# Substitutions in an antibody Fv modelled against a DUF6888 domain-containing protein

The target is a DUF6888 domain-containing protein from Cyanophyceae.

Target sequence: MRIANCELRIVLTREATEAQLKSLYRVGYQLTYTMLQPIHLICLDNRTLNIYILAGHNEELEFQILPNGEVF

Starting Fv, with VH and VL each numbered sequentially: VH: QVELVQSGAEVKKPGESLKISCKGSGYTLSNYLFGWVRQAPGKGLEWMGIISILFDDIRYSPSFQGQVTISADKSISTAYLQWSSLKASDTAMYYCARIQTRHRQIFPDYWGQGTLVTVSS VL: DIALTQPASVSGSPGQSITISCTGTSSDGREIGSVSWYQQHPGKAPKLMIYEDSERPSGVSNRFSGSKSGNTASLTISGLQAEDEADYYCSSVDGSNVYIVFGGGTKLTVL

Co-folded model of the target and the binder:
């Protein structure tokens, strides 16, 4: 299982930015509606302050959403 | 087989424009990013920037912000690096790379063969 | 800002083991990301040897191993061979996880 190292064990120390939440919707729409792929994990990483997303039937799709909303 | 094929070597004069290309094949484009790396003669590797083709987001190294333009054409699986006005200091080998996203890093996993750009009077 | 520091050169004899270090510093105090290692022969593109600190891509000899402790990563090459003579670069990411940084490179000489 590739889920686990998101570093959110101390929950709610940081919050996602408005730009990140808008991009989370955009990425979620692309994955679930357009590509019909499952999302396995969404977390806010305390180290990077990025939203990390793990997705795909074989966990092959990974994304970073930066605090300014850029997606990589 | 994953393959990144770059456009051929270029010899240019200062002030000229240039656009070099990198075509990826053998993998699902939307699962990966493209990046560009410079290596000046006899020097180390320098990160230039990255592009998400799926989301059209681009991030440049601070040293290269405003100095080059990174772009892509998803329909032909091709990334580009371009200069509006070349300088002699732009003489270098330029590599494209496929970039893997992981939880704790992004990193080049496959590299193009390089494009040598020579800028001289 | 992060910076990765490598020794400028290392050397070893055929059959020996050597280790190349890569130490990260960060101006904002955040831990650096995972480390990858690249081998570059003269005139050739870099080749990925290690990613995620210790993982070997398919096709890379098990003579190459990686490890990381804190902000210091190590590439170990055992059973040195003449073809291992090359430049080696470590790479990691800054606190944004999308700004890649390379170390200055280490020239390995096999004597």
């Amino acid at each position: 299982m590739r889920i686990a190292n998101c570093e959110l064990r101390i929950v709610l120390t940081r919050e996602a930015t408005e730009a990140q939440l808008k991009s989370l919707y955009r990425v979620g729409y692309q994955l679930t509606y357009t590509m019909l792929q499952p999302i396995h994990l969404i977390c806010l990483d305390n180290r990077t302050l990025n939203i990390y997303i793990l997705a795909g039937h074989n966990e092959e799709l990974e994304f970073q959403i930066l605090p300014n909303g850029e997606v990589f | 087989q994953v393959e990144l094929v770059q456009s051929g070597a270029e010899v240019k004069k200062p002030g000229e424009s240039l656009k070099i290309s990198c075509k990826g094949s053998g993998y699902t484009l939307s699962n990966y990013l493209f990046g560009w790396v410079r290596q000046a003669p006899g020097k180390g590797l320098e990160w230039m920037g990255i592009i998400s083709i799926l989301f059209d987001d681009i991030r440049y190294s601070p040293s290269f912000q405003g100095q080059v333009t990174i772009s892509a054409d998803k329909s032909i699986s091709t990334a580009y690096l371009q200069w509006s006005s070349l300088k002699a200091s732009d003489t270098a080998m330029y590599y494209c790379a496929r970039i893997q996203t992981r939880h704790r890093q992004i990193f080049p996993d496959y590299w193009g063969q390089g494009t040598l750009v020579t800028v001289s009077s | 800002d992060i910076a990765l520091t490598q020794p400028a050169s290392v050397s070893g004899s055929p059959g020996q083991s050597i280790t190349i270090s890569c130490t990260g510093t960060s101006s904002d105090g955040r831990e650096i990301g995972s480390v990858s290692w690249y081998q570059q022969h003269p005139g050739k593109a870099p080749k990925l040897m290690i990613y995620e600190d210790s993982e070997r891509p398919s096709g890379v000899s098990n003579r190459f191993s990686g490890s990381k402790s804190g902000n210091t990563a190590s590439l170990t090459i055992s059973g040195l061979q003449a073809e291992d003579e090359a430049d080696y670069y470590c790479s990691s990411v800054d606190g944004s996880n999308v700004y890649i940084v390379f170390g200055g490179g280490t020239k390995l000489t096999v004597l």

All structures, and all gains or losses in binding, are computed rather than measured.

## CDR-H2 and VL position 97

The first variant, VH N31H with VL N97H, ranks lower than the starting parent sequence. In the parent, VH Asn31 in CDR-H1 rests against target Leu61, while VL Asn97 in CDR-L3 hydrogen-bonds to target Arg47 and contacts Thr48 and Gln64. Histidine may be too bulky at either site, but the variant cannot be placed reliably on the target.

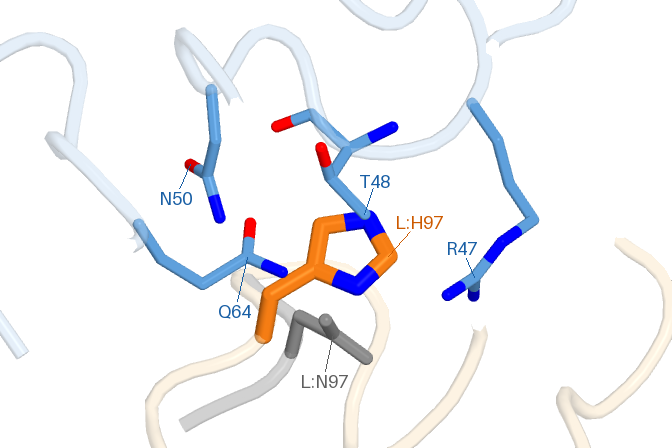
VL N97H overlaid on the parent pose near target Arg47, Thr48 and Gln64, with the old side chain gray, the new one orange and target residues blue. Throughout, dashed lines are the polar contacts of just the one model drawn; some don't hold up in repeat predictions, and the text doesn't count them.

VH F55Y with VL N97E is predicted to bind far worse. VH Phe55 in CDR-H2 normally nestles among target Val27, Gln30, Phe63 and Val71. The new contacts are uncertain, but burying a hydroxyl in this largely nonpolar patch could be costly, as could replacing the VL Asn97 amide with a charge.

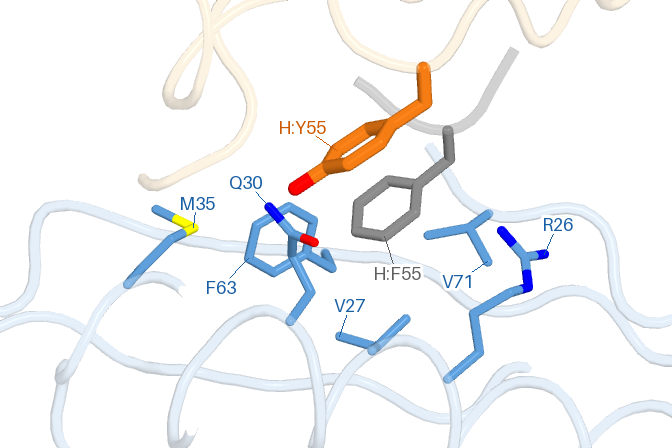
VH F55Y overlaid on the parent pose among target Val27, Gln30, Phe63 and Val71.

Combining VH S52D and VL N97R also ranks far lower. The small VH Ser52 lies against target Phe72, an unfavorable neighbor for a carboxylate, and arginine is much longer than the asparagine it replaces. Without a dependable pose, both explanations remain inferences.

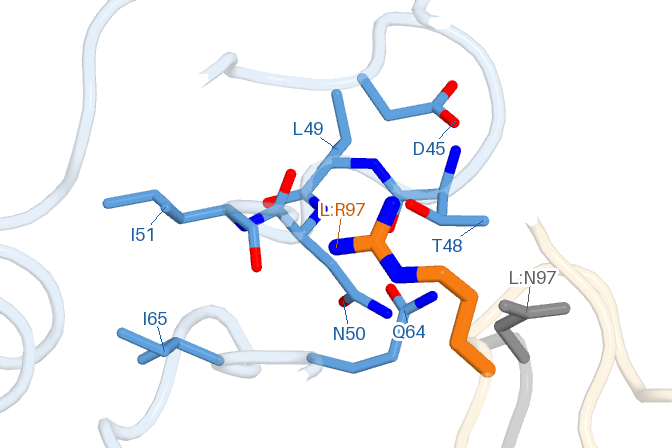
VL N97R superimposed on the parent pose near target Asp45, Thr48, Asn50 and Gln64.

The VH L54P and I58V variant underperforms in silico. Within CDR-H2, Leu54 contacts target Gln30, whereas Ile58 only grazes target Glu70 and Phe72. Proline could reduce the first contact or distort the loop, although the variant's binding geometry is unresolved.

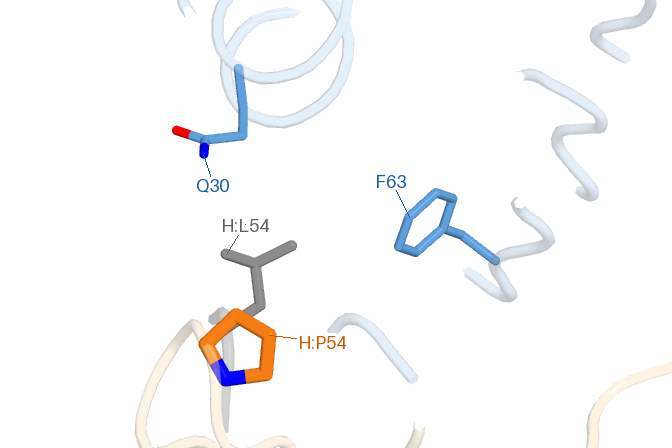
VH L54P overlaid on the parent pose beside target Gln30 and Phe63.

With VH S52F and R59Y, predicted binding is worse. Both original residues touch target Phe72, and VH Arg59 also forms a salt bridge with target Glu70. No reliable complex emerges, but tyrosine cannot supply that charge pairing, and phenylalanine may crowd the serine's site.

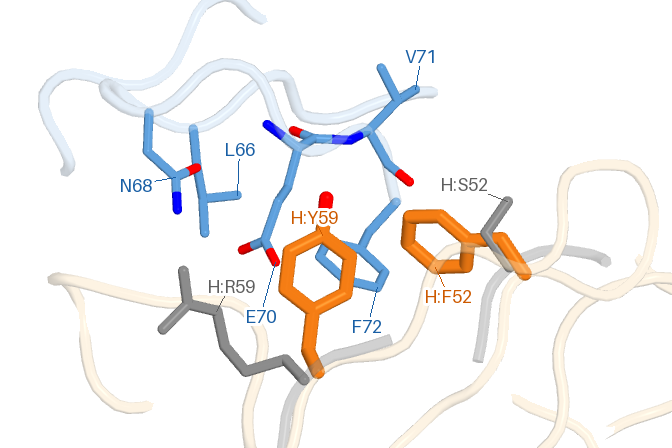
VH R59Y and S52F superimposed on the parent pose near target Leu66, Glu70 and Phe72.

VH I58T with VL R30A ranks about level with the parent sequence, which is retained. Threonine, like isoleucine, only brushes target Glu70 and Phe72. Alanine in CDR-L1 gives up the hydrogen bond from VL Arg30 to the target Arg47 backbone, suggesting that this bond contributes little.

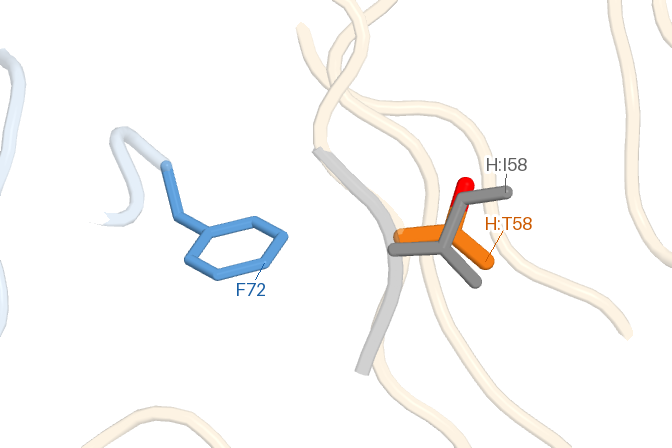
VH I58T beside target Phe72.

## CDR-H3 and the surrounding loops

VH F34M with VH R104G ranks far higher and becomes the parent sequence. In CDR-H3, Arg104 made a backbone hydrogen bond to target Arg47 but brought like charges together. The backbones of VH Gly104 and His103 now bond to target Glu62, while VH Arg102 loses its links to target Glu62 and Gln64, and His103 its bond to target Asp45. Reduced repulsion or a rearranged loop may explain the gain. VH residue 34 makes no sustained target contact in either form, but methionine could help indirectly.

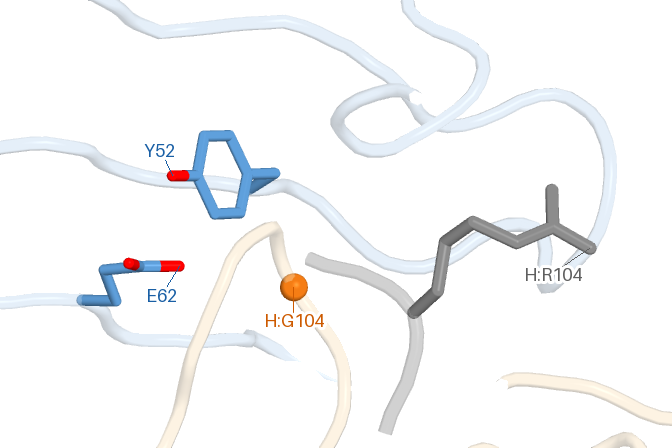
VH R104G near target Tyr52 and Glu62, with the earlier binder overlaid on the new pose.

Against this parent, VH H103N with G104M is predicted to bind worse. Both positions lose their backbone bonds to target Glu62. VH Asn103 instead engages target Arg2, and VH Met104 lies against target Cys6, Asp45 and Tyr52, its backbone bonding to Gln64. The new contacts apparently do not make up for those lost.

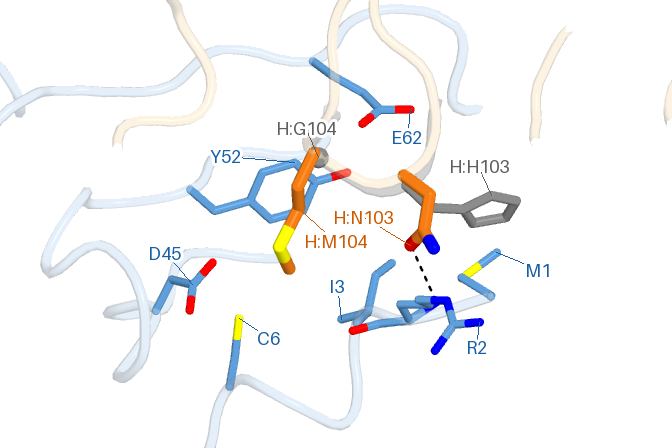
VH H103N and G104M with target Arg2, Cys6, Asp45, Tyr52 and Glu62.

VL S34G and D94E together leave the ranking essentially unchanged and are not carried forward. VL residue 34 has no persistent target contact before or after, and glutamate loses the marginal contact of VL Asp94 with target Arg47. VH His103 newly touches target Met1, without evident benefit.

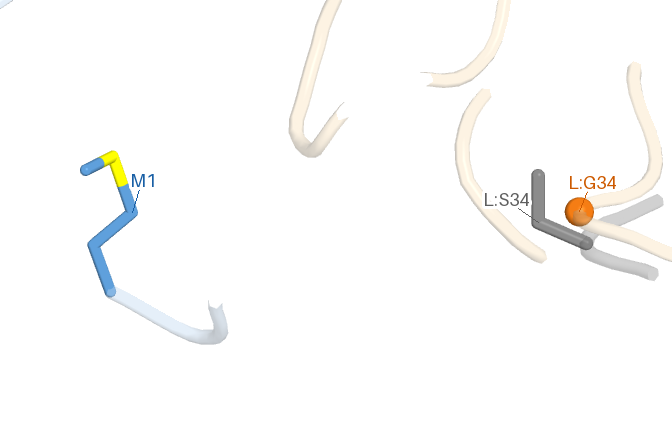
VL S34G with target Met1.

The VH S52T and L54Q variant underperforms by a wide margin in silico. In the parent, VH Ser52 meets target Phe72, and VH Leu54 meets target Gln30 and Phe63. The variant's pose is uncertain, but threonine's branch may not fit, and glutamine offers a less hydrophobic surface than leucine.

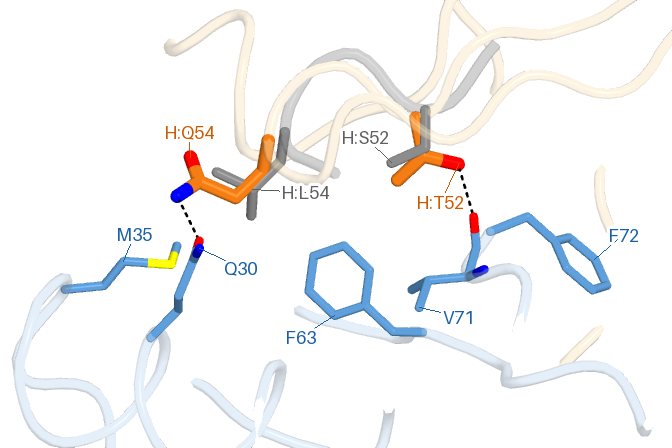
VH L54Q and S52T with target Gln30, Phe63 and Phe72.

VH T101Q with VL G33F is predicted to bind better, and both substitutions enter the parent sequence. Glutamine keeps threonine's contact with target Glu62 and adds hydrogen bonds to that residue's backbone and to target Gln64. In CDR-L1, phenylalanine reaches target Arg47 and Thr48, where glycine made no stable contact. Target Arg47 also gains a hydrogen bond with VL Ser26 and a salt bridge with VL Asp28. Either substitution, or both, could account for the improvement.

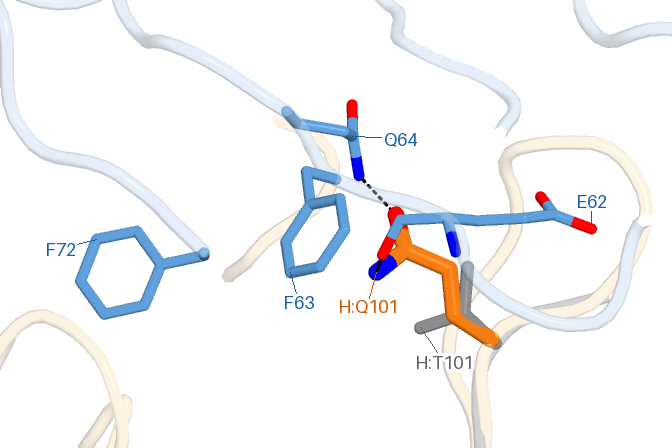
VH T101Q alongside target Glu62, Phe63 and Gln64.

Introducing VH H103N and VL F33D gives a variant that ranks lower. Asparagine keeps the backbone bond to target Glu62 but exchanges histidine's contacts with target Met1 and Ala4 for Arg2. Aspartate forms a salt bridge with target Arg47, yet the aromatic packing disappears, as do the contacts of VL Ser26, Asp28 and Arg30 with that arginine. The new charge pair may be a poor trade for this network.

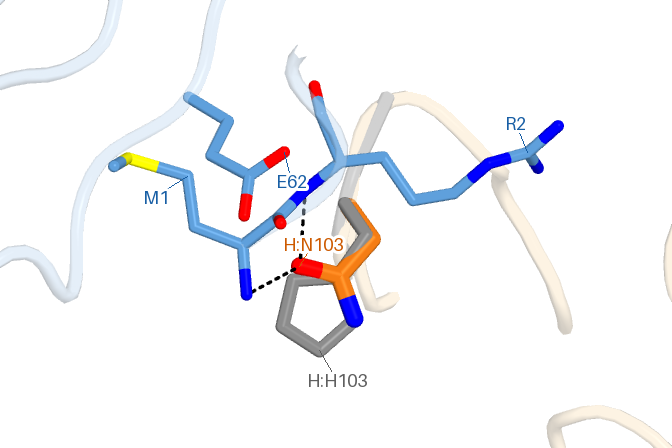
VH H103N with target Met1, Arg2 and Glu62.

## CDR-L3 and the VH contact residues

VH R59V with VL N97H ranks far lower. VH Arg59 lies across target Leu66 and Phe72 while pairing with Glu70, and VL Asn97 in this parent hydrogen-bonds to target Gln64. Valine lacks arginine's reach and charge, and histidine may disturb the amide's bond, though the model offers no trustworthy arrangement to confirm either effect.

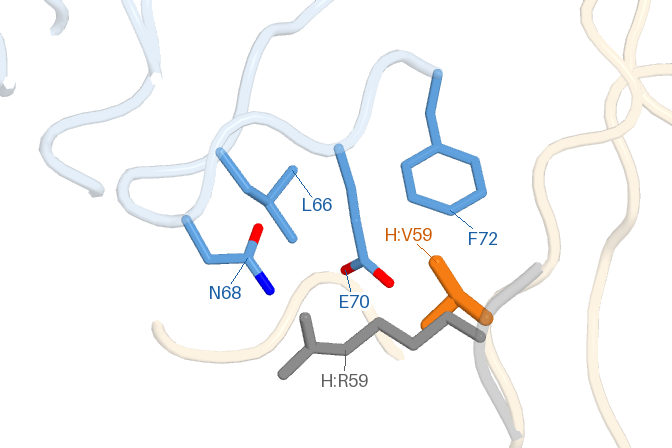
VH R59V overlaid on the parent pose near target Leu66, Glu70 and Phe72.

VH G104R with VL Y99N outperforms the parent sequence in silico and replaces it. The restored arginine keeps glycine's backbone bond to target Glu62, rests against target Cys6 and Tyr52, and forms a salt bridge with Asp45. Contacts of VH His103 with target Met1 and VL Ser26 with target Arg47 are lost. Because the same arginine sat near a positive charge in the starting design, its value plausibly depends on how the loop presents it. VL residue 99 has no lasting target contact in either form, but may contribute indirectly.

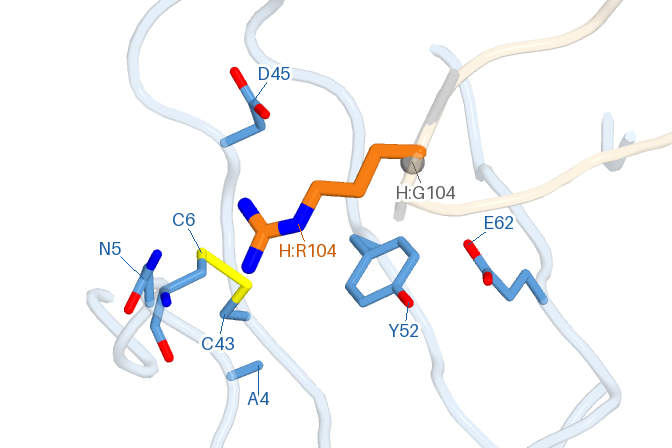
VH G104R among target Cys6, Asp45, Tyr52 and Glu62.

Predicted binding is far worse with VL S96D and N97S. The VL Ser96 backbone had bonded to target Asn50, while VL Asn97 touched target Thr48 and held Gln64 through both backbone and side chain. Neither replacement maintains a target contact, suggesting that this stretch of CDR-L3 disengages.

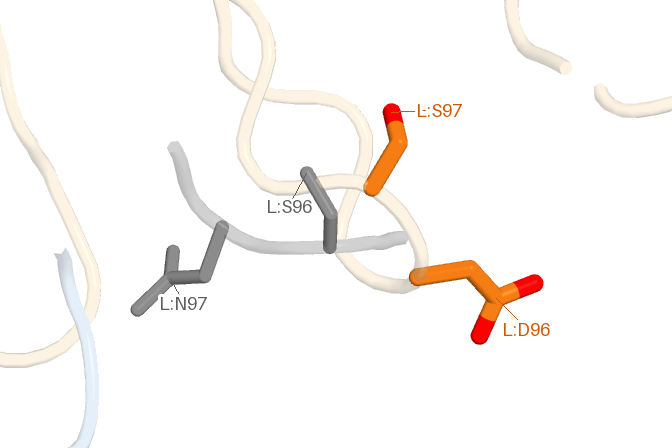
VL N97S and S96D, with the earlier binder overlaid on the new pose and no target residue close enough to draw.

VH I50M with F55K likewise ranks far lower. VH Ile50 normally contacts target Phe72, next to the patch occupied by VH Phe55. The variant has no well-defined pose, but lysine would bring a charge to a mostly hydrophobic site, and methionine may fit less snugly than isoleucine.

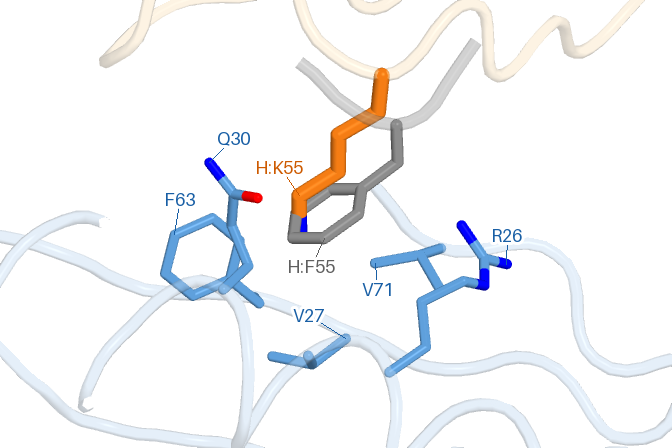
VH F55K superimposed on the parent pose among target Val27, Gln30, Phe63 and Val71.

The VH R104M and VL N97E variant strongly underperforms in silico. Methionine cannot reproduce the salt bridge to target Asp45, and glutamate lacks the side-chain donor that asparagine can offer target Gln64. Either loss could matter, since the new contacts cannot be assigned with confidence.

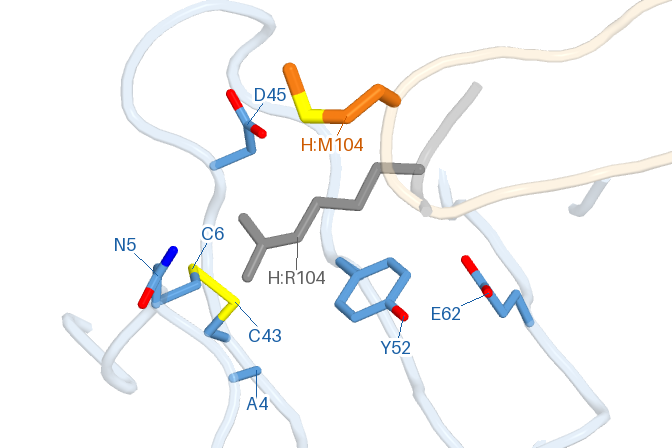
VH R104M overlaid on the parent pose near target Cys6, Asp45 and Tyr52.

## The interface as a whole

The highest-ranked design carries VH F34M and T101Q with VL G33F and Y99N, and has the original arginine at VH position 104. It is predicted to bind far better than the starting Fv, and its interface is modelled with confidence.

Final Fv: VH: QVELVQSGAEVKKPGESLKISCKGSGYTLSNYLMGWVRQAPGKGLEWMGIISILFDDIRYSPSFQGQVTISADKSISTAYLQWSSLKASDTAMYYCARIQQRHRQIFPDYWGQGTLVTVSS VL: DIALTQPASVSGSPGQSITISCTGTSSDGREIFSVSWYQQHPGKAPKLMIYEDSERPSGVSNRFSGSKSGNTASLTISGLQAEDEADYYCSSVDGSNVNIVFGGGTKLTVL

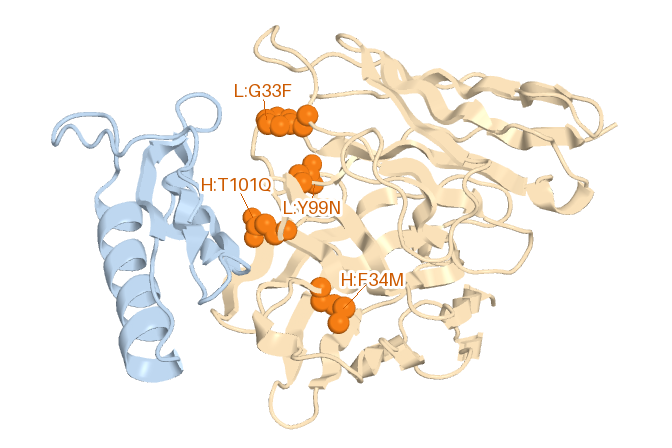
The final complex, with the target pale blue, the binder pale orange and side chains that differ from the start as orange spheres.

Because substitutions come in pairs, preferences at single positions are inferred. The predictions favor a closely fitted CDR-H2, with aromatic VH Phe55 against target Val27, Phe63 and Val71 and nonpolar VH Leu54 beside it. VH Leu33, Ile50 and the small Ser52 join VL Val98 around target Phe72. At the edge of this patch, acidic VH Asp57 pairs with target Arg26 and basic VH Arg59 with target Glu70.

Along target Glu62 and Gln64, the favored side chains are neutral amides, VH Gln101 and VL Asn97, supported by CDR-H3 backbone hydrogen bonds. Target Arg47 is accommodated by aromatic VL Phe33 together with acidic VL Asp28. Arginine appears to suit VH position 104 when it reaches target Asp45 instead of lying near Arg47.

The predictions disfavor variants with added polarity at VH 55, larger residues at VH 52, proline or glutamine at VH 54, no positive charge at VH 59, asparagine at VH 103 or methionine at VH 104. Every variant replacing VL Asn97 also ranks lower. The substitutions tried at the peripheral VH 58 and VL 30, 34 and 94 appear tolerated, but bring no predicted gain.